# Fitting a helical minibinder to a lipocalin-like protein

The binder covers an acidic helix with exposed hydrophobic side chains, along with a neighboring loop that presents a phenylalanine. This surface belongs to a lipocalin-like domain-containing protein from Robiginitalea.

Target sequence: MKVLKEISKLFLLSALLTSSFLMVSCSNDSGDDAPASIVGTWDARELRIDENTATEDELLAKDFLDILAAKDCYILSLTFNADGTAEAENSSEYLDLSGLATGNFDIPCPSQSNVEQATYTFENGQLTVVDAMGVTSTAEASVSGNQLILQLEGSVFDDVVSDGELVFVKR

The starting minibinder, 76 residues long: NLKIEIEIVFEIIYMLEKPEFREELTKIVREQLREEHPDDDDDKIEKEAQLVVKLLLHLFKYIYKQLMKEYMKELQ

Predicted structure:
């Protein structure tokens, strides 16, 4: 829960002054292919991480996404509109794990979410988001078919720098 | 008592890391999921059961980490 909230928070609400991630994809691309559009609604399907180096927080976040996605339940979604606005919908705070204490292993899909607004640009594989507080964040992103993949900075997760990819599927 | 909670969670993690305990727990979870999702096929139920058991291990490791942080604050 905290980890998934921190991922959404960091991406949309992070302080502008971070210098921890400056990735420039060097491309000799002449633009002969039309780039896939980021416009649409995207559901977080999978956290790709190296399980040998991942923290407990990262492993737990991966497990929640895997279990809930197997039930067609998505607790983090991003919407990018053609007018340059975006929103993040996050329901991780509303996960009810109380059943585990009583031996009920069917984790319910939350019916509530928090929605946060932003503006964005997406150029040369770089997604730039400005949240409602005016905080700018950047990340490398790629769109291919029905997939949106965000590259994560290791500092998103507690005390351990690890590379990760957050994989979204188009709704 | 916080120290007792930490000791209990540590023992749960120790058991969850044993293959024979994980196998028995997976059987219990599988039976419950089969009852709750009668329309799912056996392969899907098995995959979900294994995911749940993996989640439980990582969840208790996360809980242990949080309990230890709280315990260390109380020592200060």
């Amino acid at each position: 829960m905290k980890v998934l909230k921190e991922i959404s928070k960091l991406f949309l609400l992070s302080a502008l002054l971070t210098s921890s991630f400056l990735m420039v994809s060097c491309s000799n691309d002449s633009g002969d292919d039309a780039p896939a559009s980021i416009v649409g609604t995207w559901d977080a399907r999978e956290l790709r991480i190296d399980e040998n180096t991942a923290t407990e927080d990262e492993l737990l976040a991966k497990d929640f996404l895997d279990i809930l996605a197997a039930k067609d339940c998505y607790i983090l979604s991003l919407t990018f509109n053609a007018d340059g606005t975006a929103e993040a919908e996050n329901s991780s705070e509303y996960l009810d794990l109380s059943g585990l204490a009583t031996g009920n292993f069917d984790i319910p899909c939350p019916s509530q979410s928090n929605v946060e607004q932003a503006t964005y640009t997406f150029e040369n594989g770089q997604l730039t988001v400005v949240d409602a507080m005016g905080v700018t964040s950047t990340a490398e992103a790629s769109v291919s078919g029905n997939q949106l993949i965000l590259q994560l900075e290791g500092s998103v997760f507690d005390d351990v720098v690890s590379d990760g990819e957050l994989v979204f599927v188009k709704r | 008592n916080l120290k007792i909670e930490i000791e209990i969670v540590f023992e749960i993690i120790y058991m969850l890391e044993k293959p024979e305990f994980r196998e028995e727990l997976t059987k219990i979870v599988r039976e419950q999921l089969r009852e709750e999702h009668p329309d799912d096929d056996d392969d899907k139920i098995e995959k979900e059961a294994q995911l749940v058991v993996k989640l439980l291990l990582h969840l208790f490791k996360y809980i242990y980490k949080q309990l230890m942080k709280e315990y260390m604050k109380e020592l200060q």

The binder's helix 3 lies along target L60, D63, F64 and I67, while its helix 2 meets the loop around target F105. All structures and outcomes here are model predictions rather than experimental findings.

## 1. L33→V/L51→K/H58→M

Relative to the starting design, L33→V/L51→K/H58→M is predicted to destabilize the complex severely. Originally, binder L33 grazes target F105, binder L51 rests on target D66 and I67, and binder H58 lies against target L59 and L60 while hydrogen-bonding to D63. Methionine cannot replace that bond, but the variant has no reliable pose, and no single mutation can be blamed.

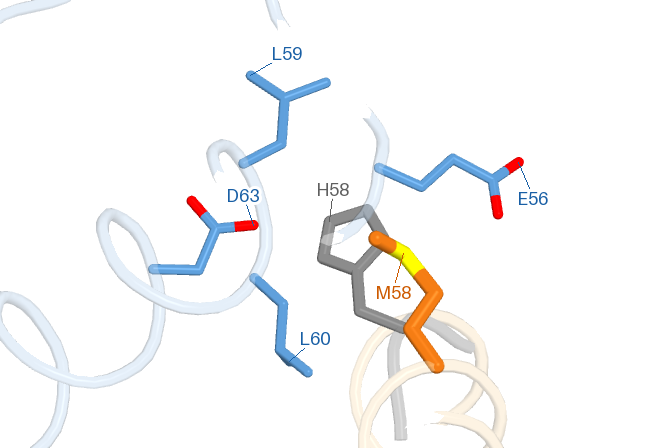
H58→M beside target E56, L59, L60 and D63, with the old side chain gray, the new one orange and target residues blue. Only one of the repeated predictions is pictured each time, with dashes for its possible hydrogen bonds; some don't hold up in repeat predictions, and the text doesn't count them.

## 2. L55→F/L59→F

L55→F/L59→F is expected to hurt. Binder F55 keeps the leucine's contacts with target D63, F64 and I67 and adds L60, L100 and I107. However, binder F59 only brushes target L60, where leucine sat firmly, and binder K54 leaves target D63. The rings may be too bulky for the helix to settle.

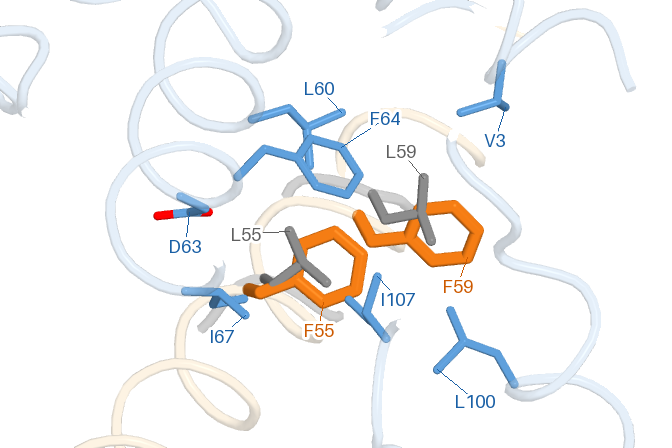
L55→F/L59→F among target L60, D63, F64, I67, L100 and I107.

## 3. V29→L/E36→K/K44→M

The prediction for V29→L/E36→K/K44→M is a less stable complex. Binder K36 removes a like-charge pairing with target D106 and hydrogen-bonds to target N104. Binder L29 still meets target F105, and binder M44 loses only a faint touch on target A70. These contacts do not explain the setback.

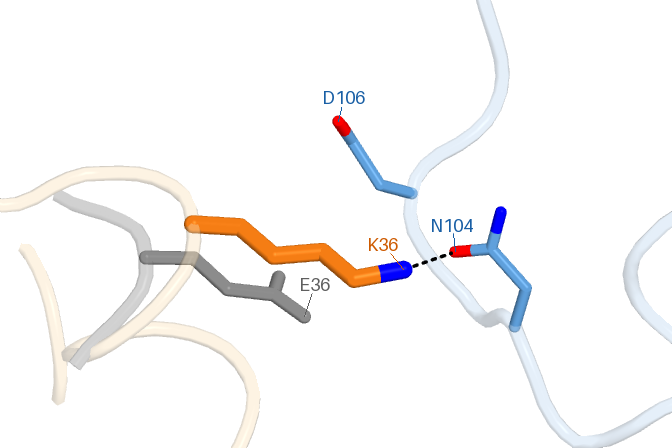
E36→K beside target N104 and D106.

## 4. E31→K/V52→I/E74→R

E31→K/V52→I/E74→R is predicted to stabilize the complex, and this design becomes the current lead. Only binder position 52 steadily touches the target, resting on its F105 before and after. Isoleucine's extra carbon may fill that space better, while the two charge reversals may suit an acidic target from a distance. Their contributions cannot be separated.

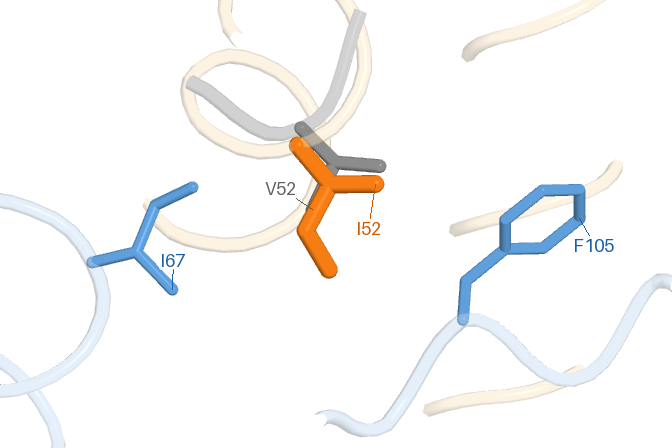
V52→I beside target I67 and F105.

## 5. L59→F/K65→R

Added to the current lead, L59→F/K65→R is expected to hurt badly. Binder residue 59 shifts from target L60 to L100, while binder R65 preserves the salt bridge to target D57. New salt bridges from binder K54 and K61 do not compensate. Either leaving target L60 or accommodating arginine's broader tip could be costly.

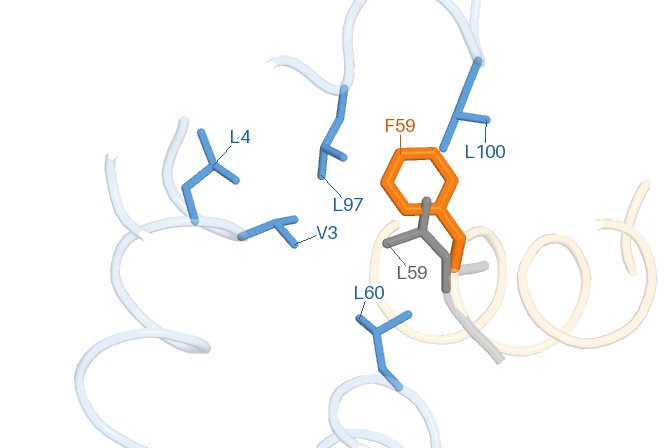
L59→F near target V3, L4, L60, L97 and L100.

## 6. L51→Q/L59→W/K61→E

Strong destabilization is predicted for L51→Q/L59→W/K61→E. Binder Q51 keeps target I67 but loses D66, and binder W59 spreads from target L60 onto L97 and L100. Binder E61 puts an acid near target E56, and the bridge from binder K65 to target D57 disappears. Crowding and charge repulsion are both plausible causes.

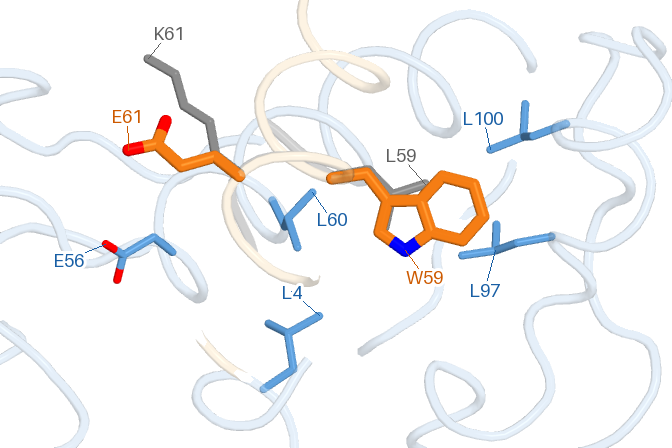
L59→W/K61→E near target E56, L60, L97 and L100.

## 7. E48→D/L55→Q

E48→D/L55→Q is predicted to destabilize the complex greatly, leaving its arrangement uncertain. In the current lead, binder E48 only skims target A70 and K71, whereas binder L55 nestles against target D63, F64 and I67. Burying a polar amide in that largely oily spot is the likelier problem.

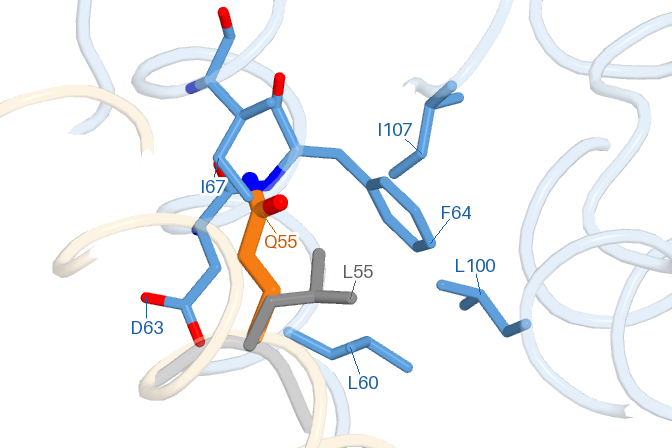
L55→Q overlaid on the current lead's pose, near target L60, D63, F64 and I67.

## 8. E36→K/K54→E

E36→K/K54→E is expected to make little difference and is not carried forward. Binder K36 again hydrogen-bonds to target N104 and lies against D106, while binder E54 largely withdraws from target D63. Relieving one repulsion may offset creating another, or neither may matter much.

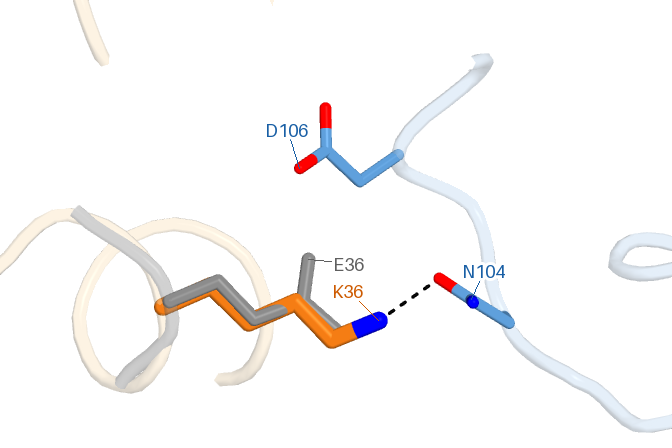
E36→K with target loop residues N104 and D106.

## 9. E36→Y/L56→N/Y62→W

Together, E36→Y/L56→N/Y62→W are expected to hurt. Binder Y36 rests on target D106. Binder W62 keeps the tyrosine's partners, adds target E6 and I7, and hydrogen-bonds to target D57. Binder N56, though, gives up nearly all of leucine's contact with target L100 and F105, a hydrophobic loss that may outweigh those gains.

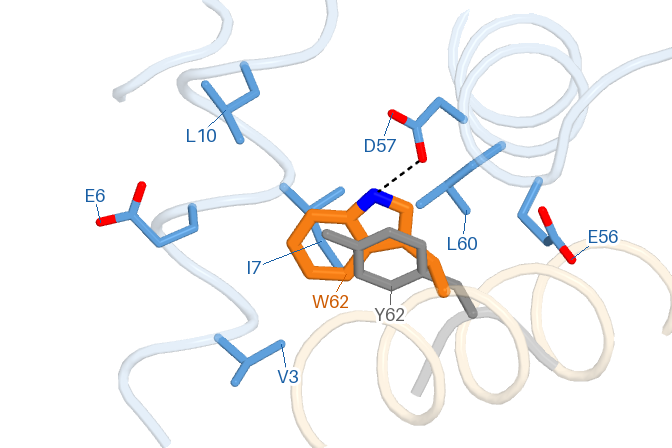
Y62→W among target V3, E6, I7, D57 and L60.

## 10. I28→V/L55→V

A large loss of stability is predicted for I28→V/L55→V. Binder V28 loses a marginal touch on target F105, and binder V55 still reaches target D63, F64 and I67. The contacts reveal little, but valine is shorter than leucine and less comfortable in a helix, so it may fill this site poorly.

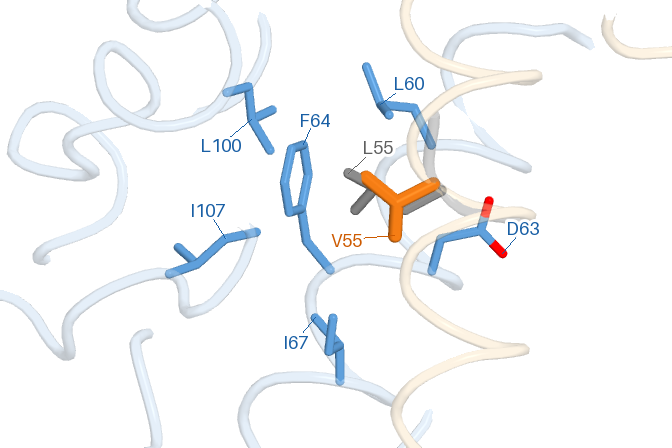
L55→V facing target L60, D63, F64 and I67.

## 11. E48→D/Y62→D/K65→L

E48→D/Y62→D/K65→L is expected to hurt severely, and the binder cannot be placed reliably. In the current lead, binder E48 is peripheral, but binder Y62 covers target V3, D57 and L60, and binder K65 pairs with target D57. Replacing the ring with an acid while removing the nearby positive charge probably repels this acidic patch.

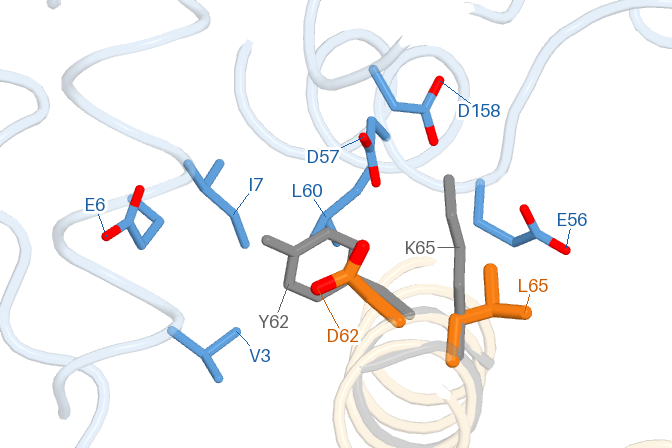
Y62→D/K65→L overlaid on the current lead's pose, near target E56, D57, L60 and D158.

## 12. Q32→Y/Y62→L

Q32→Y/Y62→L is predicted to destabilize the complex. Binder Y32 lies along the target loop and hydrogen-bonds to its N104, but forfeits glutamine's bonds to the backbone of target G103 and F105. Binder L62 trades target V3, D57 and L60 for E56, and binder L56 loses target F105. Either mutation could be responsible.

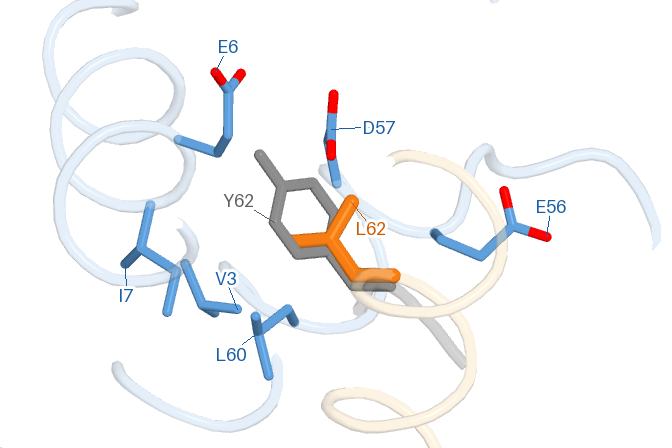
Y62→L near target V3, E56, D57 and L60.

## 13. Q32→N/L59→K

With Q32→N/L59→K, predicted stability falls sharply and no dependable pose emerges. Asparagine shortens the binder side chain that bonds to the backbone of target G103 and F105, but retains its amide. Binder K59 brings a charge to where leucine met target L60, which seems the harsher change.

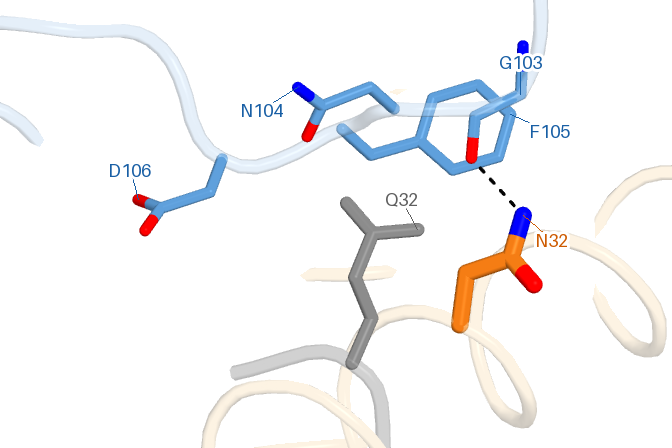
Q32→N beside target G103, N104, F105 and D106.

## 14. Q32→N/D43→E

Q32→N/D43→E is expected to help, making this design the current lead. Binder N32 keeps both backbone hydrogen bonds and also fits against target N104 and F105, while binder I52 gains target I67 and I107. The shorter amide may draw the partners closer, although binder position 43, with no steady contact before or after, could contribute indirectly. This also points to L59→K as the likely liability in design 13.

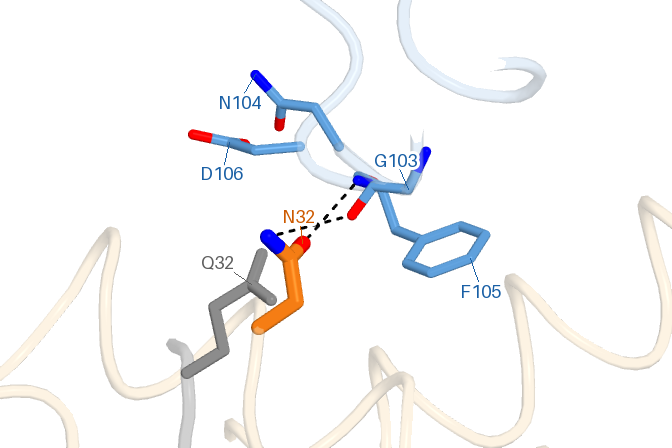
Q32→N alongside the target loop from G103 to D106.

## 15. F10→K/K65→R

F10→K/K65→R is predicted to destabilize the complex heavily. Binder residue 65 switches its salt bridges from target D57 and D159 to E56 and D57. Binder position 10, in helix 1, has no steady target contact in either form, so lysine there might disturb the binder's own fold. Arginine also appears in design 5 and remains a suspect.

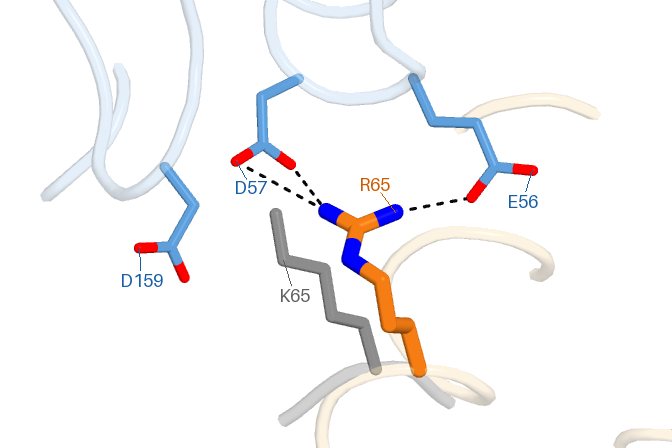
K65→R near target E56, D57 and D159.

## What the target wants

The best design is design 14, which carries E31→K/Q32→N/D43→E/V52→I/E74→R and is predicted to form a far more stable complex than the start.

Its sequence: NLKIEIEIVFEIIYMLEKPEFREELTKIVRKNLREEHPDDDDEKIEKEAQLIVKLLLHLFKYIYKQLMKEYMKRLQ

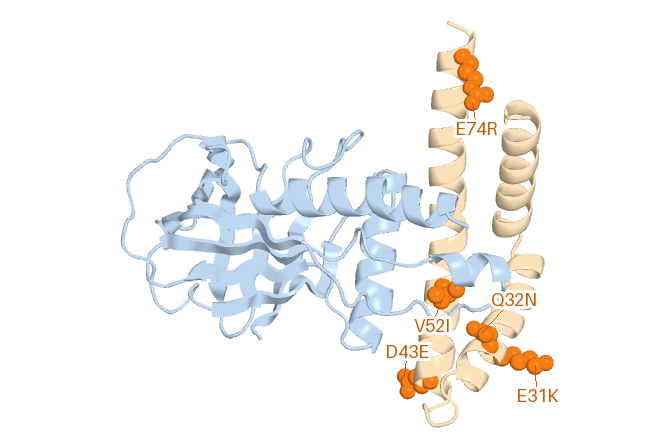
The whole final complex, with the target pale blue, the binder pale orange and side chains that differ from the start as orange spheres.

The predictions favor an aliphatic face on binder helix 3, with leucines at 51, 55, 56 and 59 and isoleucine at 52 covering target L60, F64, I67, L100, F105 and I107. Alongside it, binder H58 hydrogen-bonds to target D63, binder Y62 lays a ring over target L60, and binder K65 pairs with target D57 and D159. At the target loop, they favor a small amide at binder 32 to engage the backbone, with binder V29 and L33 against target F105 and binder H37 bonded to target D106.

The predictions disfavor designs with polar residues in the binder's leucine face, aromatic rings at 55 or 59, valine at 55, or replacements for Y62 or K65. Because every mutation comes with others, these preferences are inferred from combinations.